# Fitting a nanobody to a HAD family hydrolase

The nanobody covered a patch near the C-terminus of a HAD family hydrolase, where a hydrophobic strand lay among loops and helices bearing acidic side chains. All structures and outcomes described here were computed, and none was measured.

Target sequence: MIELAVLDMAGTTIDEAGAVYRALRAAVERTGLAVADEDLQTWMGTDKREAIDALVRLGGGTPTPELVEESYAAFAAYLREAYAATPPQPLPGVEQALAELRARGIKVALTTGFSEDVAGPLLAAIGWSTGEGGNLDAVVTSDEVGRGRPAPYLIHRAMEKTGVLDVRSVLAAGDTAVDLQAGTNAGAGVVVGVLTGKVDESYLATHPHTYILASAAEIPALAETAAR

Starting nanobody: EVQLVESGGGLVQPGGSLRLSCAASGFTFSSKSYIGWVRRAPGKGEELVAYIFPIKGKTWYADSVKGRFTISADISKNTAYLQMNSLRVEDTAVYYCARLPLSADNRLEPLYWGQGTLVTVSS

Modelled complex:
Amino acid sequence: MIELAVLDMAGTTIDEAGAVYRALRAAVERTGLAVADEDLQTWMGTDKREAIDALVRLGGGTPTPELVEESYAAFAAYLREAYAATPPQPLPGVEQALAELRARGIKVALTTGFSEDVAGPLLAAIGWSTGEGGNLDAVVTSDEVGRGRPAPYLIHRAMEKTGVLDVRSVLAAGDTAVDLQAGTNAGAGVVVGVLTGKVDESYLATHPHTYILASAAEIPALAETAAR
Amino acid sequence: EVQLVESGGGLVQPGGSLRLSCAASGFTFSSKSYIGWVRRAPGKGEELVAYIFPIKGKTWYADSVKGRFTISADISKNTAYLQMNSLRVEDTAVYYCARLPLSADNRLEPLYWGQGTLVTVSS
């Protein structure tokens, strides 16, 4: 029986029109390096500083802390510009799905490869919040843990924030390979891939998973989330 | 509301052929959904027969039907098909169209079911 659903933000619960994908590519390519599509797909969903470091190395460069921070600042600026031009929105049906899960007594947490400086304003802009009157039970950002995905730490931190003790009662959902890996590494009872992000279905399906769904909106239809 | 309506069942002799259709509404096949066929034979449980990911044409078949059945989809008509050739008596079942997740072990976990269409294979 699922007690906690831990879901990614961009590409899983929030439609941001592919801006993260484009901003990450641009942040690395501004250094003069080429980014292969397959490398970008591999690193989608991770902590963005870690992703930049790895993509610079894969492109033949040498990432220094200064280069990574400069590139991260560019990433954040590109993303702010993209969001100003095309404001993010909840993905179709996801708000209702989150409310349905919570009505069943299932806690709902978001996790993200974003730091608070990106995640906080994004959630505020779409009216999503924790606490009294909010629609979420927890949010975990990348700056709250020592390592981002595929490490399990974002998921374990969501368990801590919601008071859920048994990881086998956790459903982990995301749109990237590292989401599936993090769910698996955490020991989550149900690991769900969704096809609402930029990662190709056939690549996502090669990673350990319980289900691949068209959308997070379908999570309430899973038997493991059924009301008692 | 998601609805799946099957047609094309009937009585056929062993070795014969039938084509089943599934008309979908409440979603489109361009929505990155898996569509499949499930059958329930008399006195037996449900068996996932085949599925398709229409947007890419990716298919899967149970060993019991591989080489004899072909699943297809027409995205423009929002309709899936199951071509059943070289039918055997053991293919006798009610056949259901289903919207499915991709399950890691092809475990049967339909999200939505149709009403079913009966296929009877007998002399």
């Amino acid at each position: 029986m699922i007690e906690l659903a831990v879901l990614d933000m961009a590409g899983t619960t929030i439609d941001e029109a592919g801006a993260v994908y484009r901003a990450l590519r641009a942040a690395v390519e501004r250094t003069g390096l080429a980014v292969a599509d397959e490398d970008l797909q591999t690193w989608m969903g991770t902590d963005k500083r870690e992703a930049i470091d790895a993509l610079v190395r894969l492109g033949g460069g040498t990432p220094t802390p200064e280069l990574v921070e400069e590139s991260y600042a560019a990433f954040a600026a590109y993303l702010r510009e993209a969001y100003a031009a095309t404001p993010p929105q909840p993905l179709p049906g996801v708000e209702q799905a989150l409310a349905e899960l919570r009505a069943r007594g299932i806690k709902v947490a978001l996790t993200t490869g974003f730091s608070e400086d990106v995640a906080g304003p994004l959630l505020a802009a779409i009216g999503w919040s924790t606490g009294e009157g909010g629609n979420l039970d927890a949010v975990v950002t990348s700056d709250e843990v020592g390592r981002g995905r595929p490490a399990p730490y974002l998921i374990h931190r969501a368990m801590e924030k919601t008071g859920v003790l048994d990881v086998r009662s956790v459903l982990a959902a995301g749109d990237t390979a590292v989401d599936l890996q993090a769910g698996t590494n955490a020991g989550a009872g149900v690991v769900v891939g969704v096809l609402t992000g930029k990662v190709d279905e056939s690549y996502l399906a090669t990673h350990p998973h319980t289900y691949i769904l068209a959308s997070a909106a379908e999570i309430p239809a899973l038997a493991e989330t059924a009301a008692r | 509301e998601v609805q799946l309506v099957e047609s094309g069942g009937g009585l056929v002799q062993p070795g014969g052929s039938l084509r089943l259709s599934c008309a979908a509404s409440g979603f489109t096949f361009s929505s990155k959904s898996y569509i499949g066929w499930v059958r329930r034979a008399p006195g037996k449980g449900e068996e996932l027969v085949a599925y398709i990911f229409p947007i890419k044409g990716k298919t899967w078949y149970a060993d019991s039907v591989k080489g004899r059945f072909t699943i297809s989809a027409d995205i423009s008509k929002n309709t899936a098909y199951l071509q059943m050739n070289s039918l055997r008596v053991e293919d006798t079942a009610v056949y259901y169209c289903a919207r499915l997740p991709l399950s890691a072990d092809n475990r049967l976990e339909p999200l939505y079911w149709g009403q079913g269409t009966l296929v009877t294979v007998s002399s």

Numbering is sequential along each chain, not by an antibody scheme, and every residue cited above 170 belongs to the target. Each trial altered the parent sequence, the best design up to that point.

## CDR3 along the strand, and the flanking charges

The first trial changed serine 103 to tyrosine and alanine 104 to leucine. Ser103 had only grazed target Thr210 and Tyr211, while Ala104 rested against His209 and shared a backbone hydrogen bond with Thr210. The pair was predicted to destabilize the complex greatly. No reliable binding arrangement emerged, perhaps because larger side chains crowded the strand.

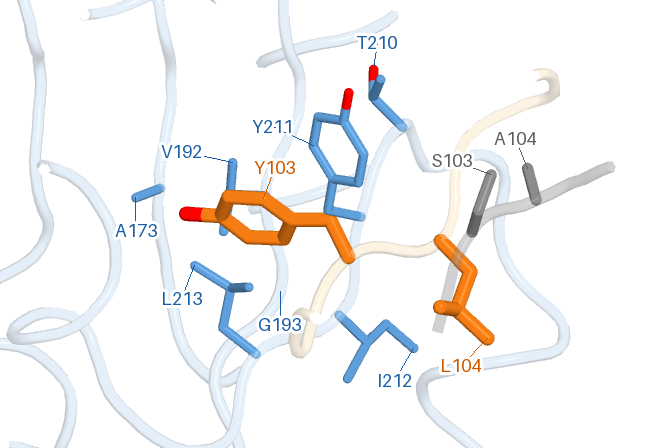
Serine 103 to tyrosine and alanine 104 to leucine are overlaid on the parent pose, with old side chains gray, new ones orange and target residues, including Thr210 and Tyr211, blue. Here and below, any dashes link polar atoms that lie close in one sampled model; the text follows the consensus of the predictions, so the two can differ.

Next came lysine 56 to asparagine in CDR2 and arginine 107 to methionine in CDR3. Lys56 had formed a salt bridge with target Asp200, and Arg107 had formed one with Glu224 while hydrogen bonding to Tyr211. Strong destabilization was predicted. The nanobody could not be placed with confidence, plausibly because two charges complementing the acidic surface were gone.

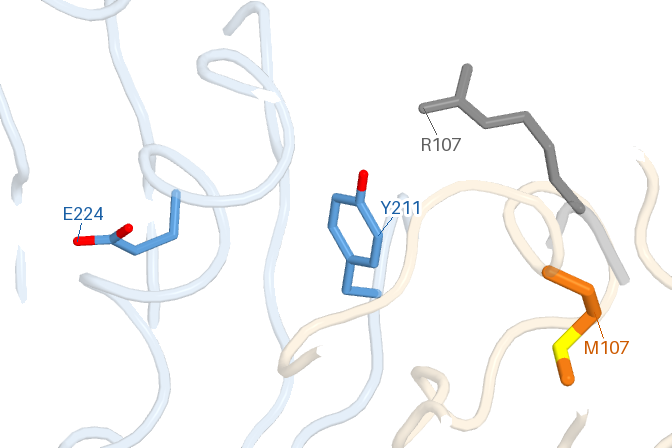
Arginine 107 to methionine is shown beside target Tyr211 and Glu224.

Changing glutamate 109 to valine replaced a CDR3 residue that lay against target Tyr211. This swap was predicted to stabilize the complex greatly and entered the parent sequence. Val109 touched both Tyr211 and Thr225, and binder Leu111 gained contact with Leu222. A nonpolar side chain probably suited this spot better than a negative charge near the target's own glutamates.

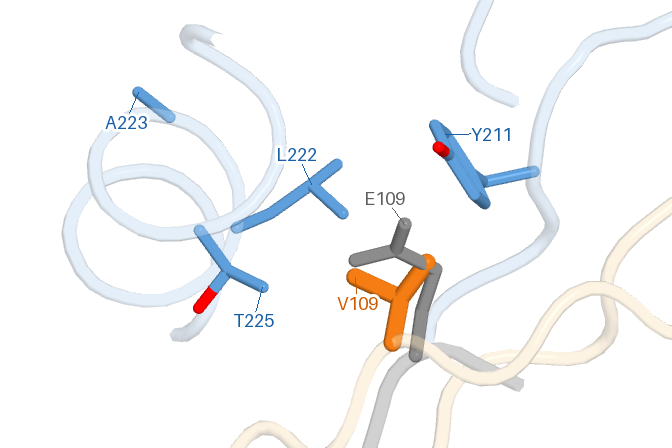
Glutamate 109 to valine is shown with target Tyr211, Leu222 and Thr225.

The following trial changed proline 101 to leucine and leucine 102 to phenylalanine. Pro101 had contacted target Tyr211, and Leu102 had held Ile212 through both packing and a backbone hydrogen bond. The prediction was a much less stable complex. No dependable pose was found; the added bulk may have pushed the paired backbones apart.

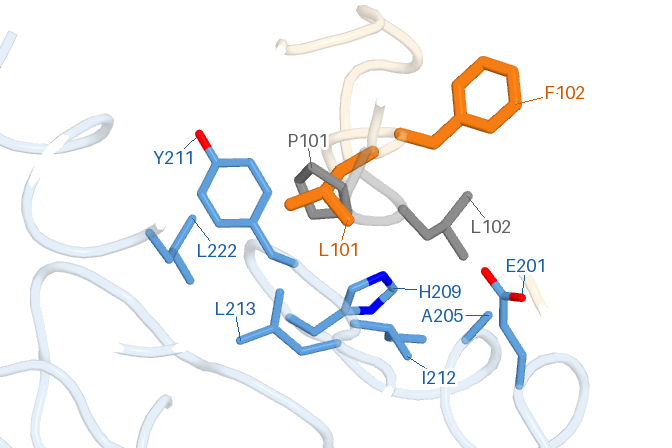
Proline 101 to leucine and leucine 102 to phenylalanine appear near target Tyr211, Ile212 and Leu213.

Proline 101 to valine was then paired with alanine 104 to threonine, altering residues that touched target Tyr211 and His209, respectively. Together they were predicted to stabilize the complex, and both were kept. Val101 reached Leu213 as well as Tyr211, and Thr104 retained the backbone bond to Thr210. Binder Leu102 gained contact with Glu201, while Ser103 and Asn106 gained hydrogen bonds to His209 and Ala205. In exchange, Lys58 lost its salt bridge to Glu201 and Val109 lost its packing. Valine and threonine favor extended backbones, which may have helped CDR3 follow the strand, though neither swap was tested alone.

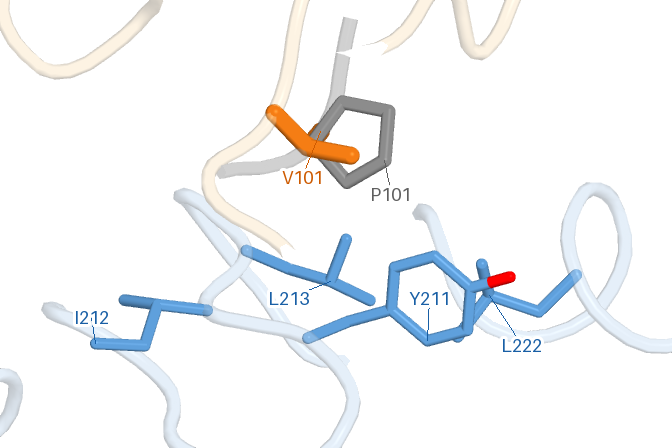
Proline 101 to valine is shown against target Tyr211 and Leu213.

## The base and tip of CDR3

Arginine 99 to phenylalanine and leucine 111 to lysine altered the loop's base. Arg99 had made a salt bridge with target Glu218, and Leu111 had nestled against Glu218, Ala221 and Leu222. These swaps were predicted to destabilize the complex severely. The pose became uncertain, and either the lost charge pair or a new charge on a largely nonpolar patch could have been responsible.

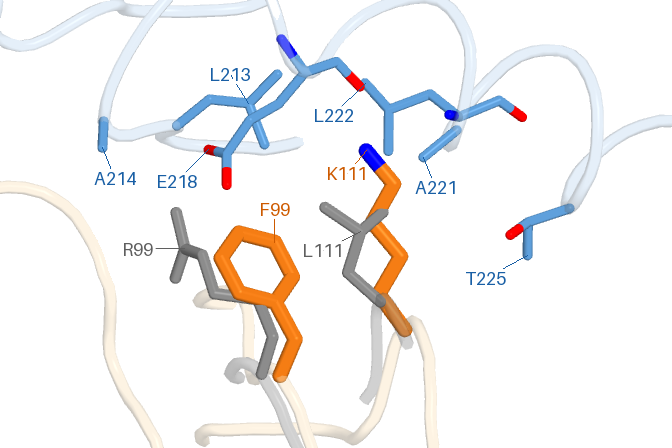
Arginine 99 to phenylalanine and leucine 111 to lysine are overlaid on the parent pose near target Glu218, Ala221 and Leu222.

At the tip, serine 103 to glycine accompanied asparagine 106 to serine. Both old residues had hydrogen bonded to target His209; Ser103 also touched Tyr211, and Asn106 bonded to the Ala205 backbone. Predicted stability fell sharply. Gly103 kept only its backbone bond, and Ser106 made no lasting contact. Although Val109 regained Tyr211, Val101 lost it, Phe53 left Glu201 and the Lys56 salt bridge broke. A more flexible, less anchored tip may have unsettled the wider interface.

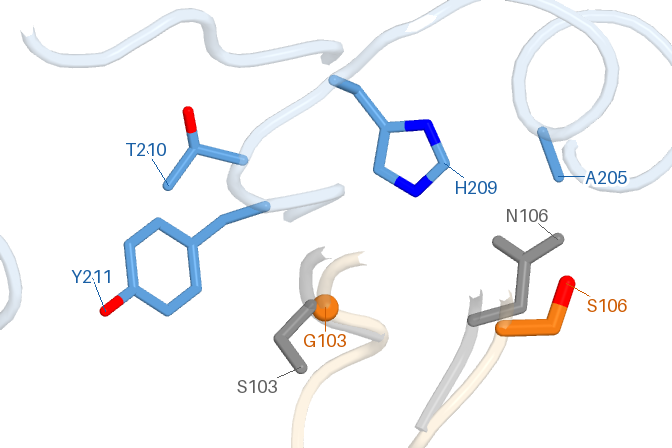
Serine 103 to glycine and asparagine 106 to serine appear with target Ala205, His209 and Tyr211.

## CDR1 and the target loop

In CDR1, lysine 32 to tyrosine replaced a residue that leaned on target Leu195 and hydrogen bonded to its backbone. This single swap was predicted to destabilize the complex greatly. No convincing pose remained, suggesting that a rigid ring could not substitute for the slender, flexible lysine.

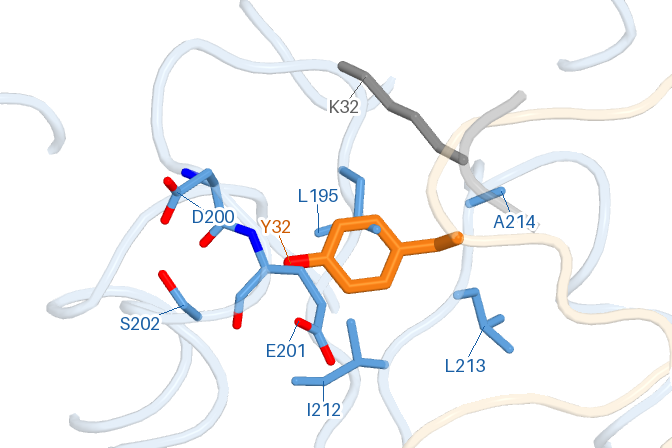
Lysine 32 to tyrosine is overlaid on the parent pose near target Leu195, Asp200 and Glu201.

## Across the CDR3 contact surface

Valine 101 to tryptophan was combined with leucine 102 to valine. Val101 had covered target Tyr211 and Leu213, while Leu102 met Glu201 and Ile212. A large destabilization was predicted, and the nanobody had no trustworthy placement. Tryptophan may have been too big, or valine too short at position 102.

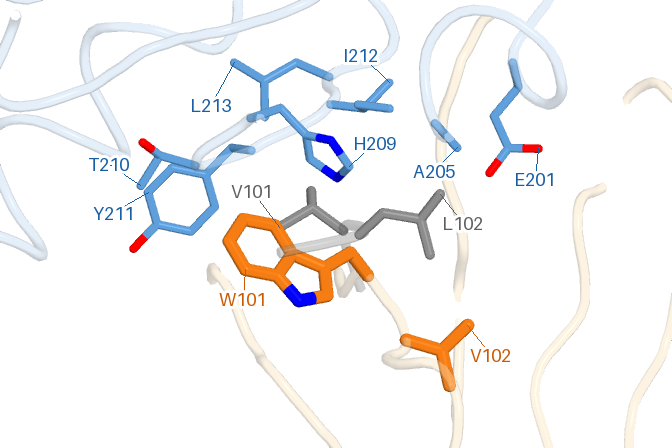
Valine 101 to tryptophan and leucine 102 to valine are overlaid on the parent pose beside target Tyr211, Ile212 and Leu213.

Another trial changed threonine 104 to serine and leucine 111 to proline. Thr104 had paired with the backbone of target Thr210, and Leu111 had lain on the helix carrying Ala221 and Leu222. The combination was predicted to leave the complex far less stable. Its geometry was unresolved, but proline could have distorted the loop's base while removing leucine's packing.

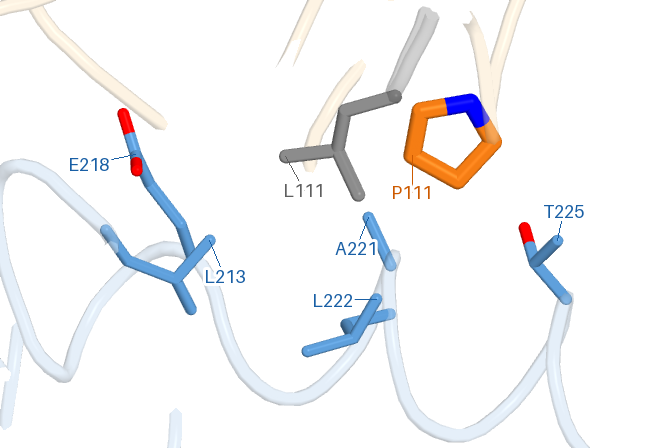
Leucine 111 to proline is shown facing target Glu218, Ala221 and Leu222.

Asparagine 106 to arginine replaced the residue that hydrogen bonded to target Ala205 and His209. The swap was predicted to destabilize the complex. Arg106 merely brushed Ala205 and Thr206, although Val109 regained Tyr211. The short amide probably matched the spacing of its partners better.

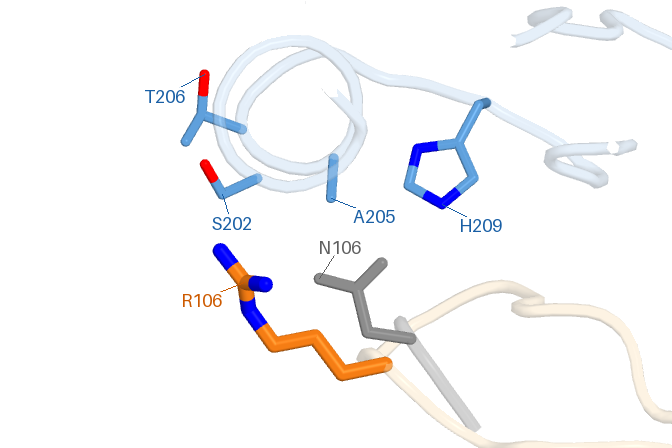
Asparagine 106 to arginine is shown near target Ala205, Thr206 and His209.

## Around target Glu201

Lysine 32 to arginine came with asparagine 106 to glycine, changing one residue bonded to target Leu195 and another bonded to Ala205 and His209. Together they were predicted to destabilize the complex strongly. No pose was credible. Keeping a positive charge at position 32 did not suffice in this pair, though losing the Asn106 side chain may also have mattered.

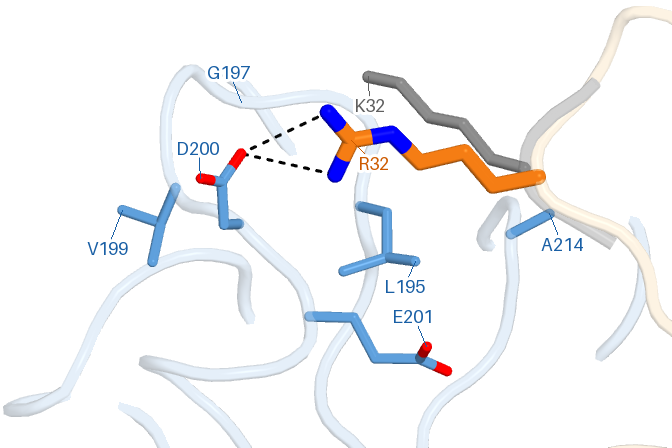
Lysine 32 to arginine appears beside target Leu195, Asp200 and Glu201.

Leucine 102 to isoleucine reshaped the side chain touching target Glu201 and Ile212. A less stable complex was predicted. Ile102 kept those contacts and the backbone bond, Ser103 gained a bond to Thr210, and Val109 touched Tyr211. However, CDR2 lost the Phe53 contact with Glu201 and the Lys56 salt bridge, so the altered branching may have shifted the nanobody.

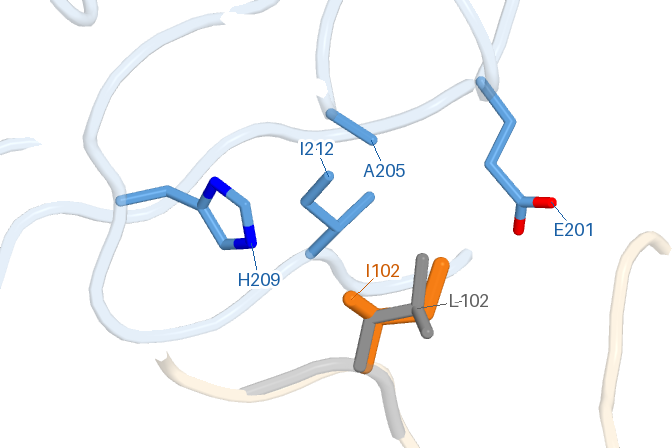
Leucine 102 to isoleucine is shown with target Glu201 and Ile212.

Tyrosine 34 to phenylalanine in CDR1 was tried with isoleucine 55 to aspartate in CDR2. Tyr34 had both touched and hydrogen bonded to target Glu201, whereas Ile55 had no persistent partner. The pair was predicted to stabilize the complex and was retained. Phe34 kept the packing without the hydrogen bond, and Asp55 made no regular contact. The contacts did not explain the gain, and neither swap could be credited alone.

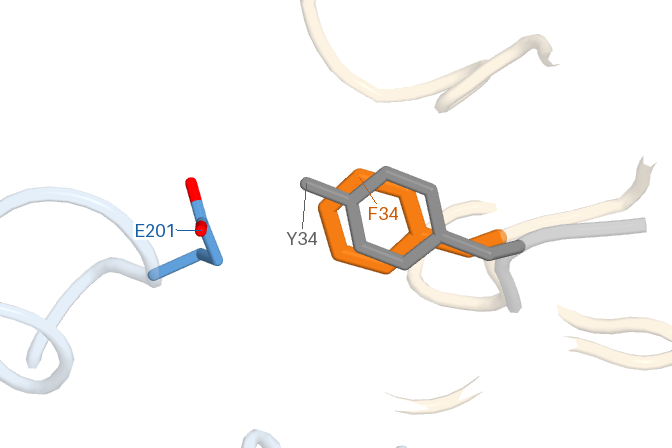
Tyrosine 34 to phenylalanine is shown next to target Glu201.

## The whole interface

The best design carried Phe34, Asp55, Val101, Thr104 and Val109. Together these swaps were predicted to stabilize the complex greatly relative to the start, and the interface was modelled with confidence.

Final nanobody: EVQLVESGGGLVQPGGSLRLSCAASGFTFSSKSFIGWVRRAPGKGEELVAYIFPDKGKTWYADSVKGRFTISADISKNTAYLQMNSLRVEDTAVYYCARLVLSTDNRLVPLYWGQGTLVTVSS

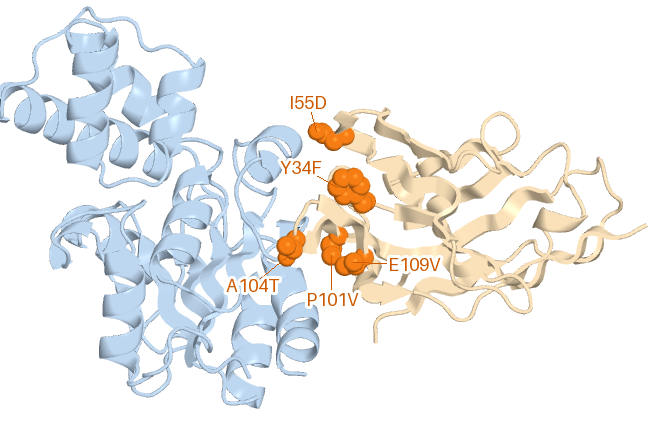
The final complex is shown with the target pale blue, the nanobody pale orange and the side chains that differ from the start as orange spheres.

The predictions favored a CDR3 whose backbone paired with target Thr210 and Ile212, with compact valine at 101, leucine at 102, small polar residues at 103 and 104, and a hydrogen-bonding asparagine at 106. Valine was preferred to glutamate at 109, and Leu111 supplied nonpolar packing on the helix. Around this core, binder Lys32 and Phe53 covered Leu195, the rings at 34 and 53 met Glu201, and Lys56 and Arg99 complemented Asp200 and Glu218.

The changes to avoid, several judged only in pairs, were bulky residues along the strand, loss of the flanking positive charges, glycine at the CDR3 tip, lysine or proline at 111, and the replacements tried for Lys32, Leu102 and Asn106.